# An antibody Fv against a molybdate transport regulator

## The starting design

The target is a molybdate transport system regulatory protein, or possibly one domain of it, from an unclassified Sarcina. The starting binder is an antibody Fv that cannot be placed on it with confidence. All structures and binding effects here are computed, and none comes from a laboratory measurement.

Target: MDNLSSENKKGPLGTSVQVRLTAQDIIFGPGKAMLLEYIEATGSIQEACARMELSYSKGSRMIKKAEKQLGFRLLERRIGGSGGGGSRLTPEAKDLLKKYQALVQRVREDADKAFREIFLS

Starting design: VH: EVQLVESGGGLVKPGGSLRLSCAASGFTFSDRHMNWVRQAPGKGLEWVGRIGSKPYKAPTDYAAPVKGRFTISRDDSKNTLYLQMNSLKSEDTAVYYCTTPNGYSLLLAAFQYWGQGTLVTVSS VL: QSVLTQPPSVSGAPGQRVTISCTGSSSNIGADDDVYWYQQLPGTAPKLIIYGNNYRPSGVPDRFSASKSGPSASLAITGLQAEDEADYYCQSGVFNGGLVVVFGTGTKVTVL

Structure prediction before any mutation:
Amino acid sequence: MDNLSSENKKGPLGTSVQVRLTAQDIIFGPGKAMLLEYIEATGSIQEACARMELSYSKGSRMIKKAEKQLGFRLLERRIGGSGGGGSRLTPEAKDLLKKYQALVQRVREDADKAFREIFLS
Amino acid sequence: EVQLVESGGGLVKPGGSLRLSCAASGFTFSDRHMNWVRQAPGKGLEWVGRIGSKPYKAPTDYAAPVKGRFTISRDDSKNTLYLQMNSLKSEDTAVYYCTTPNGYSLLLAAFQYWGQGTLVTVSS
Amino acid sequence: QSVLTQPPSVSGAPGQRVTISCTGSSSNIGADDDVYWYQQLPGTAPKLIIYGNNYRPSGVPDRFSASKSGPSASLAITGLQAEDEADYYCQSGVFNGGLVVVFGTGTKVTVL
């Protein structure tokens, strides 16, 4: 019923797809990807969590859980710098993030193509 | 094909307000991070800000000259990006483009798709 | 302050090679930062022509190429054609350190 009440300004029909990696349970998805991306951008778990409106303890737990499920470290200490130290992604985390984003891109491109062929043909 | 169409530009006095819209089609809008870039007449490109996708819970980031005065929002049910501009100054006179990278990483700033822009003139 | 400096203009005859430099004013272009390049024809929106330092999107001719060395990047146009007459902008390629996206000052390419 929601769409009937707002039909005057509704956008065109489309799809929404989210990609999550699993190995029994969900181990990686948009939330963890976002957290890692903010850590890479800021060099700080605290700042990344703040931007996501997460407590430091919750963000840290998300990272620790992902590391346990993946079997490798996601973060390492950044030595020195103007902030006296911080965090950066491990090479394994950077590789994971790159592959995840490539997968997301491929899935969205394929979904958009399939949507056009099936619904708009 | 991806299309972005800006609207809402016009003439406004200093201190005034204006709201721009960007209508999107040809892709799943809610999954994309969206950006505003502006270009003063005869000048270069200047990034204004970004709003993240729905899966990222729509975080916003702004360039220093506009922070506190401009607000980016999105309505995913209408496939529309907005820029609310308050306390406008003559230096805000520009063509405003909406743009998005060809990808889904928050860190990607390779702007593949652009609208044709809408002109905002701030003049007394 | 966050500025990427480009020459205001360059020119060349058809068939010649021109290059456009892009130099950061601080650590805008670090060793790990990507640089992107845009072409803007008169009265049109910018078009991405180089991403990831030297990769071309589909449909961009191979006579466009780019390189990066330290804090400097360069766009080269070989076999210059009349249709290449446009404004060209470099851009730092990441949301880093407070999510700064910086465009270069712009270069007008004139075909003689």

Binder residues are marked heavy or light and numbered sequentially along each chain. Each variant is made from, and compared with, the best design so far, called the parent.

## CDR-H2 and the light loops

Is the predicted interaction likely to be reinforced by heavy Tyr56→Asn?

Result: No, it is likely undermined, and the parent stays. This CDR-H2 edit trades an aromatic ring for a small amide, but neither design has a reliable pose, so contacts cannot explain the loss.

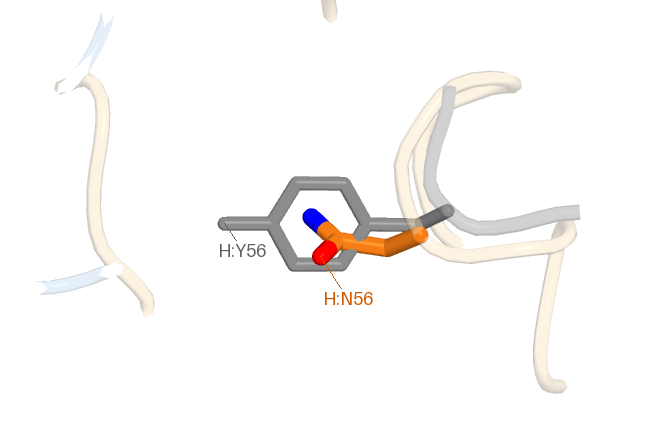
Heavy Tyr56→Asn is shown with no target residue near enough to draw; close-ups colour old side chains gray, new ones orange and target residues blue. In every panel, a dashed line is a polar contact in that particular model; the text follows the consensus of the predictions, so the two can differ.

How would you characterise the effect of light Asp32→Ser with light Gly93→Trp?

Result: Favourable: predicted binding improves, and both edits carry forward. A pose emerges in which light Ser32, in CDR-L1, grazes target Glu40 and Lys94. Removing a negative charge near Glu40 may help. Light Trp93, in CDR-L3, makes no consistent target contact, though it could shape its loop. Neither edit can be credited alone.

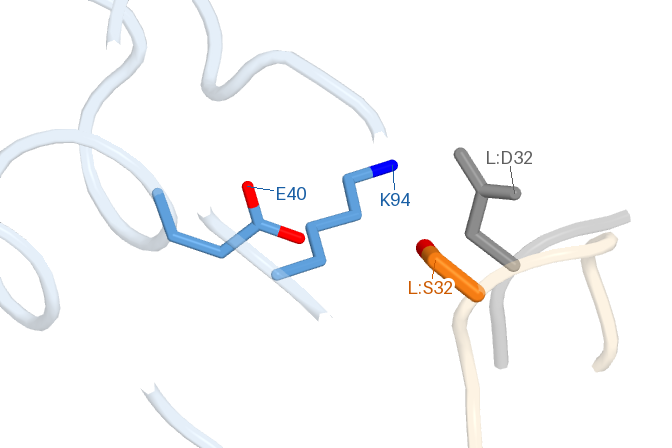
Light Asp32→Ser is shown with target Glu40 and Lys94.

What does heavy Pro59→Asn do to the modelled strength of the complex?

Result: It strengthens it, and this variant becomes the parent. The CDR-H2 proline only brushes target Tyr38, whereas asparagine hydrogen-bonds to it. As the pose shifts, target Arg51 loses its packing with light Phe95 and forms a salt bridge with heavy Asp61, although the like-charged heavy Arg50 also comes close. The gain may reflect the new bonds or a backbone freed from proline's constraint.

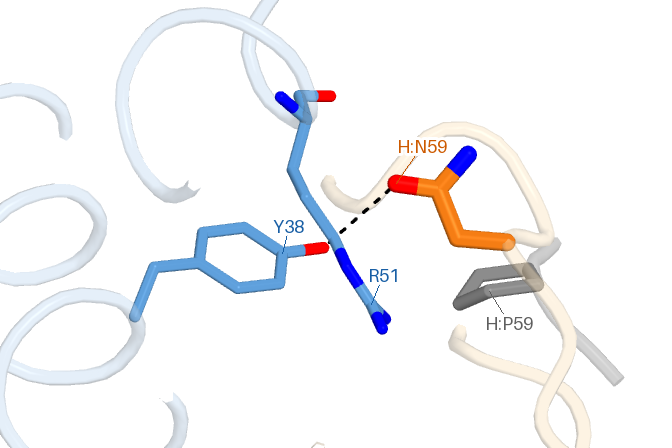
Heavy Pro59→Asn is shown with target Tyr38 and Arg51.

Your budget covers only predicted improvements. Does heavy Lys57→Arg with heavy Asn59→Pro qualify?

Result: It doesn't; predicted binding falls sharply. Heavy Lys57 packs against target Glu53, while arginine instead hydrogen-bonds to the backbone of target Met52. Proline gives up the hydrogen bond to target Tyr38. Undoing the previous edit probably contributes, but arginine's share is unknown.

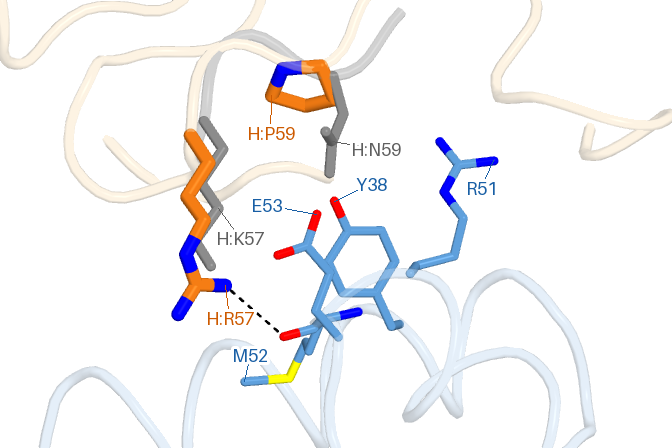
Heavy Lys57→Arg and Asn59→Pro are shown with target Tyr38, Arg51, Met52 and Glu53.

## CDR-H3 and the surrounding loops

Should the combination of heavy Asp31→Asn, heavy Tyr104→Thr and light Gly98→Glu be avoided?

Result: Yes, predicted binding drops. Neutralising heavy Asp31, in CDR-H1, removes its salt bridge with target Arg108. In CDR-H3, threonine loses the packing of heavy Tyr104 against target Gln105 and Arg108. Light Glu98 merely skims target Arg51, and heavy Asn59 loses its bond to target Tyr38. A poorer hold on the Arg108 helix is a plausible cause.

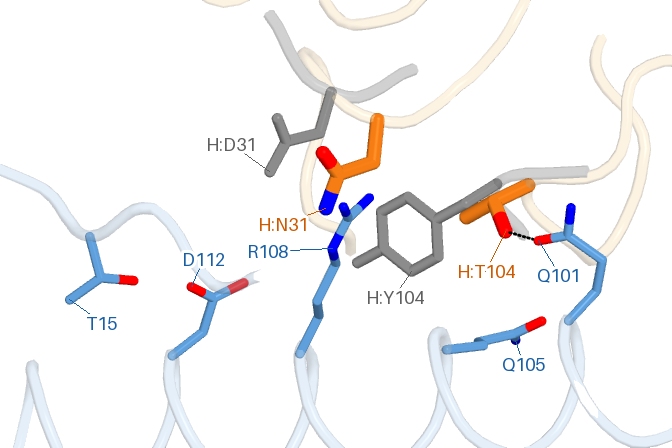
Heavy Tyr104→Thr and Asp31→Asn are shown with target Gln101, Gln105, Arg108 and Asp112.

How would heavy Tyr104→Asn, light Asp34→Gln and light Gly98→Tyr change the interaction?

Result: They would be expected to weaken it. The pose shifts, and heavy Asn104 lies against target Pro30 instead of Gln105 and Arg108. Light Gln34 makes closer contact with target Lys98, while light Tyr98 only grazes Arg51. Heavy Tyr56 stops packing on target Glu37, and heavy Asn102 loses its backbone bond to Gln105. The new contacts apparently cannot repay these losses.

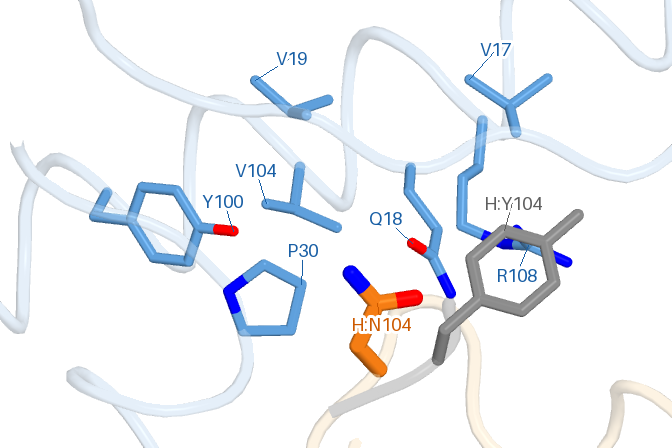
Heavy Tyr104→Asn is shown with target residues including Pro30, Val104 and Arg108.

Are light Asp33→Tyr and light Asp34→Asn likely to reinforce the modelled interaction?

Result: No, they likely undermine it severely. Light Asp33 forms a salt bridge with target Lys98, but tyrosine only brushes target Glu40 and Ala41. Light residue 34 loses its faint contact with Lys98. Together, the edits suggest that CDR-L1 needs negative charge facing this lysine.

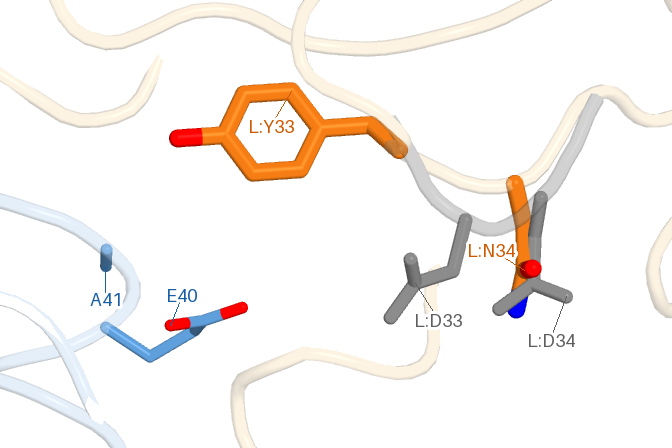
Light Asp33→Tyr and Asp34→Asn are shown with target Glu40 and Ala41.

How would you describe the effect of heavy Leu106→Ile?

Result: Unfavourable: predicted binding suffers, so leucine stays in the parent. Both residues pack against target Glu37 and Tyr38, but the backbone hydrogen bond to Glu37 disappears, and light Asp33 approaches the like-charged target Glu40. Isoleucine branches nearer the backbone, which may disturb CDR-H3 in this parent.

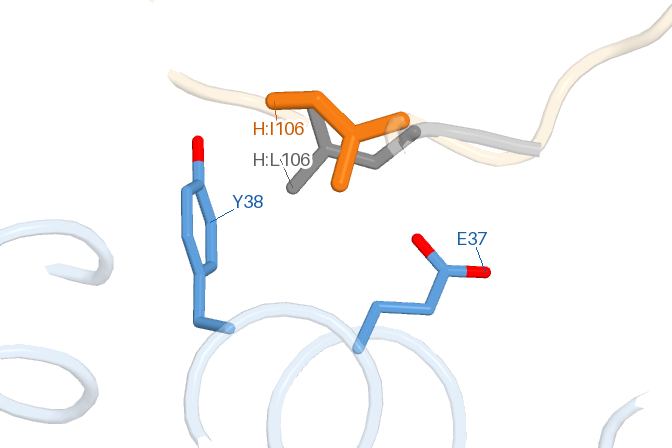
Heavy Leu106→Ile is shown with target Glu37 and Tyr38.

What do heavy Tyr104→Gln, light Asn96→Phe and light Gly97→Lys do to the complex?

Result: They greatly weaken it in the prediction. The pose shifts, and heavy Gln104 gives up tyrosine's packing for glancing contacts with target Val17 and Val104. Light Asn96 hydrogen-bonds to target Arg78 and the backbones of Ala41 and Gly43, whereas neither light Phe96 nor Lys97 keeps a stable contact. Losing heavy and light anchors together may explain the size of the drop.

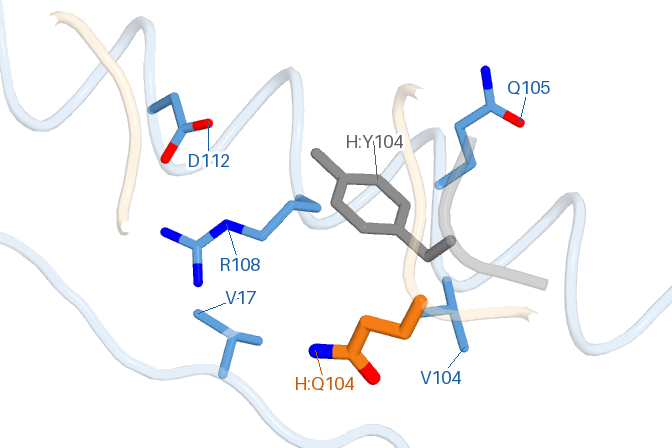
Heavy Tyr104→Gln is shown with target Val17, Val104, Gln105 and Arg108.

## The heavy loops around target Glu37 and Tyr38

If only predicted gains earn a place, does heavy Asn59→Ile with heavy Gly103→Thr and Leu107→Ile qualify?

Result: It doesn't; predicted binding goes far down. Heavy Ile59 cannot make asparagine's hydrogen bond to target Tyr38, and heavy Thr103, like glycine, just skims Gln105. Heavy Leu107 covers target Glu37, Glu40 and Ala41, but isoleucine keeps only Glu37. The pose shifts and heavy Leu106 stops packing on Glu37, suggesting a poorer fit of CDR-H3 along this helix.

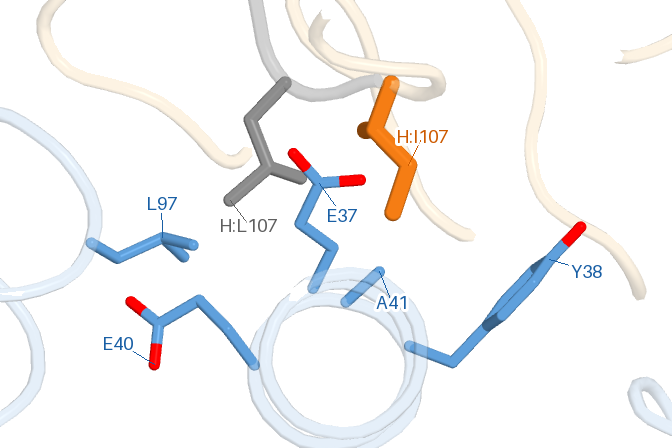
Heavy Leu107→Ile is shown with target Glu37, Tyr38, Glu40 and Ala41.

Should heavy Tyr56→Lys, Asn102→His and Leu107→Asn together be avoided?

Result: Yes, predicted binding drops steeply, with a different pose. Heavy Tyr56 packs against target Met34, Glu37 and Tyr38 and hydrogen-bonds to Glu37; lysine lies against Glu53 instead. Heavy Asn107 retains only a trace of leucine's contact. Heavy His102 still hydrogen-bonds to target Gln105 and adds packing there and on Arg108, but loses its backbone bond. The Glu37 helix seems to need ring and aliphatic packing, despite its charge.

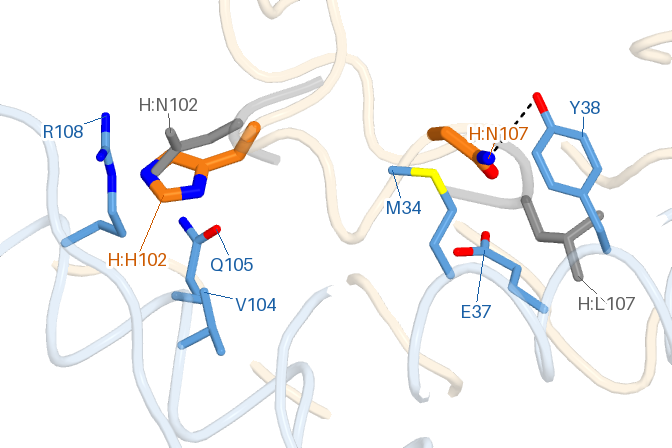
Heavy Leu107→Asn and Asn102→His are shown with target Glu37, Tyr38, Gln105 and Arg108.

How would heavy Pro55→Tyr, Tyr56→Arg and Lys57→Tyr change the interaction?

Result: They would be predicted to weaken it greatly, leaving no trustworthy pose. In the parent, heavy Pro55 brushes target Met34, heavy Tyr56 grips the same helix, and heavy Lys57 rests on target Glu53. Tyrosines on either side apparently cannot substitute for one at 56, though there are no reliable new contacts to inspect.

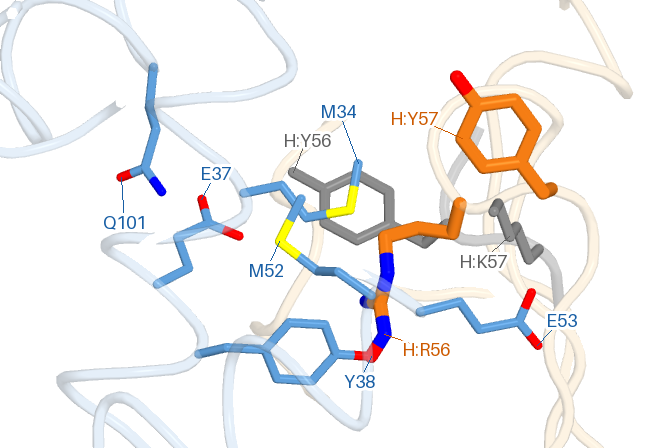
Heavy Tyr56→Arg and Lys57→Tyr are shown with target Met34, Glu37, Tyr38 and Glu53.

Are heavy Asn59→Gly, Leu106→Ile and Leu108→Phe likely to reinforce the modelled interaction?

Result: Yes, it is likely reinforced, and all three edits carry forward. Heavy Leu108 has no lasting target contact, whereas phenylalanine packs against target Leu97 and Lys98. Heavy Ile106 this time keeps the backbone bond to target Glu37. Glycine loses the bond to target Tyr38, but the backbone of heavy Tyr56 gains one. Light Asp33 forms a salt bridge with target Lys94, and heavy Arg50 no longer crowds target Arg51.

The new ring is an attractive explanation, but it is not tested alone. Isoleucine's earlier setback suggests that its effect depends on context or is outweighed here.

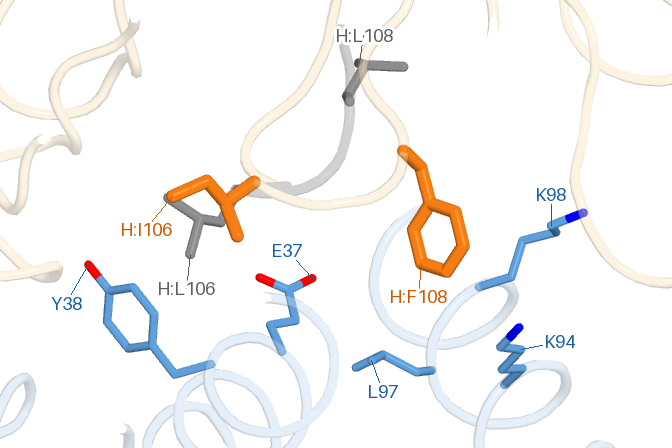
Heavy Leu106→Ile and Leu108→Phe are shown with target Glu37, Tyr38, Leu97 and Lys98.

## CDR-L3 and the heavy loops

How would you characterise heavy Asp31→Asn combined with light Ser32→Met and Phe95→Trp?

Result: Very unfavourable: predicted binding suffers badly. Heavy residue 31 loses its salt bridge with target Arg108, and light Met32 replaces serine's hydrogen bond to target Lys94 with packing. Light Phe95 lies against target Thr42, Gly43 and Arg78; tryptophan contacts Ala41, Thr42 and Arg51 instead. The pose shifts, and light Leu99 loses its packing and backbone bond with Ala41. Lost polar bonds and the bulkier ring could both contribute.

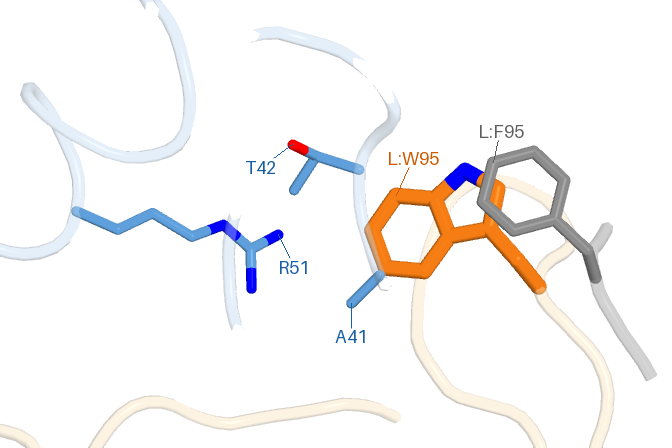
Light Phe95→Trp is shown with target Ala41, Thr42 and Arg51.

What do heavy Lys57→Arg and Gly59→Pro do to the strength of the complex?

Result: They are predicted to weaken it considerably. Arginine preserves lysine's packing and salt bridge with target Glu53, and proline touches target Tyr38 more than glycine does, so local contacts do not explain the drop. Farther away, light Phe95 loses target Thr42 and Gly43. Proline may again constrain CDR-H2, although arginine could share responsibility.

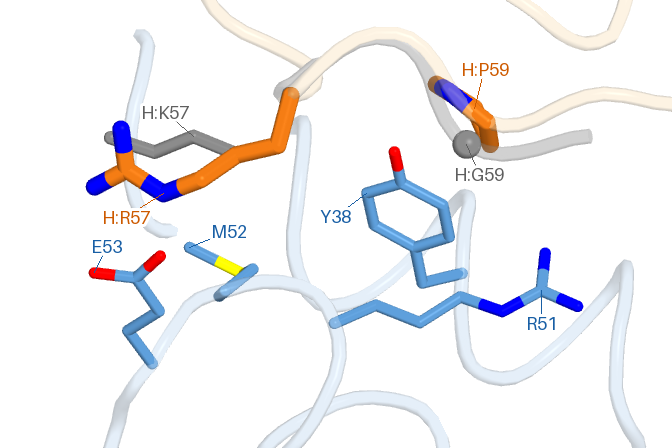
Heavy Lys57→Arg and Gly59→Pro are shown with target Tyr38, Arg51, Met52 and Glu53.

On a budget reserved for predicted gains, does heavy Ser105→Phe with heavy Ile106→Leu and Phe108→Pro qualify?

Result: It doesn't; predicted binding goes down. Heavy Phe105 packs against target Glu37, Gln101 and Val104 but sacrifices serine's hydrogen bond to Glu37. Heavy Leu106 keeps isoleucine's contacts, while heavy Pro108 loses target Leu97 and Lys98. The pose shifts, breaking the salt bridge from heavy Lys57 to target Glu53. Added bulk at 105 seems insufficient compensation.

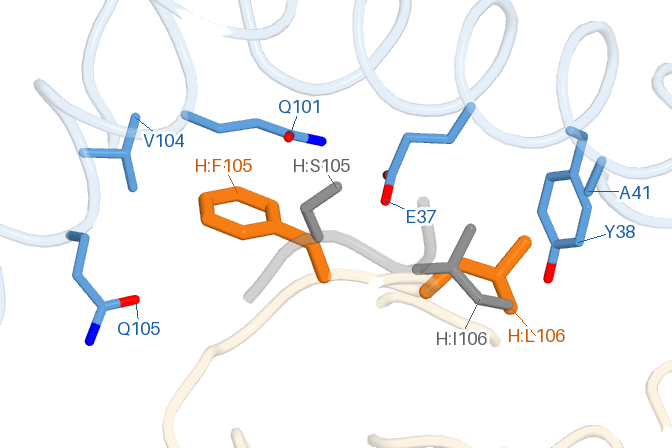
Heavy Ser105→Phe and Ile106→Leu are shown with target Glu37, Tyr38, Gln101 and Val104.

Should light Phe95→Tyr be avoided?

Result: Yes, predicted binding drops, and the parent stays. The pose shifts, and the ring keeps target Thr42 but exchanges Gly43 and Arg78 for Ala41. Tryptophan shows a similar displacement, suggesting that this spot accommodates phenylalanine better than a larger, more polar ring.

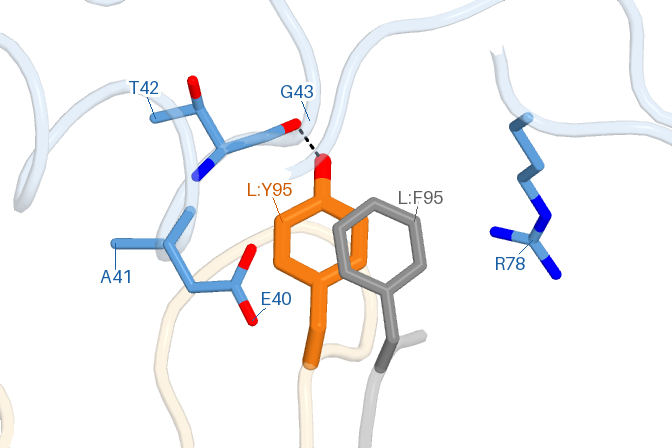
Light Phe95→Tyr is shown with target Ala41, Thr42, Gly43 and Arg78.

## The whole interface

The best design differs from the start by heavy Pro59→Gly, Leu106→Ile and Leu108→Phe, and light Asp32→Ser and Gly93→Trp. Its predicted binding is far better, with moderate confidence in the interface.

Final design: VH: EVQLVESGGGLVKPGGSLRLSCAASGFTFSDRHMNWVRQAPGKGLEWVGRIGSKPYKAGTDYAAPVKGRFTISRDDSKNTLYLQMNSLKSEDTAVYYCTTPNGYSILFAAFQYWGQGTLVTVSS VL: QSVLTQPPSVSGAPGQRVTISCTGSSSNIGASDDVYWYQQLPGTAPKLIIYGNNYRPSGVPDRFSASKSGPSASLAITGLQAEDEADYYCQSWVFNGGLVVVFGTGTKVTVL

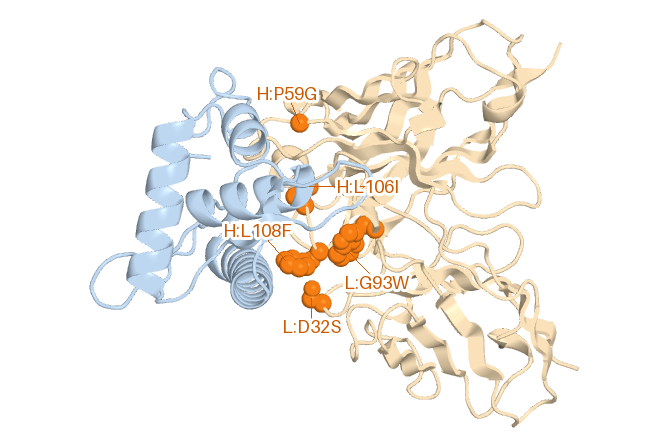
The final complex is shown with the target pale blue, the binder pale orange, and side chains that differ from the start as orange spheres.

The predictions favour aromatic and aliphatic packing on the target's helices. Heavy Tyr56, Ile106 and Leu107 cover the region around target Glu37, with heavy Ser105 adding a hydrogen bond. Heavy Tyr104 lies against target Gln105 and Arg108, and heavy Phe108 against Leu97 and Lys98. Light Phe95 and Leu99 hold the region around target Ala41 to Gly43, while light Asn96 now hydrogen-bonds to target Ser82.

Around this packing, they favour complementary charges: heavy Asp31 with target Arg108, heavy Lys57 with Glu53, heavy Asp61 with Arg51, and light Asp33 and Asp34 with Lys94 and Lys98. A small polar residue suits light 32, and glycine or asparagine appears to suit heavy 59.

The predictions disfavour replacing heavy Tyr56 or Tyr104, neutralising the paired aspartates, restoring proline at heavy 59, and enlarging light Phe95. Many of these preferences rest on combined edits, so the contribution of each residue remains an inference.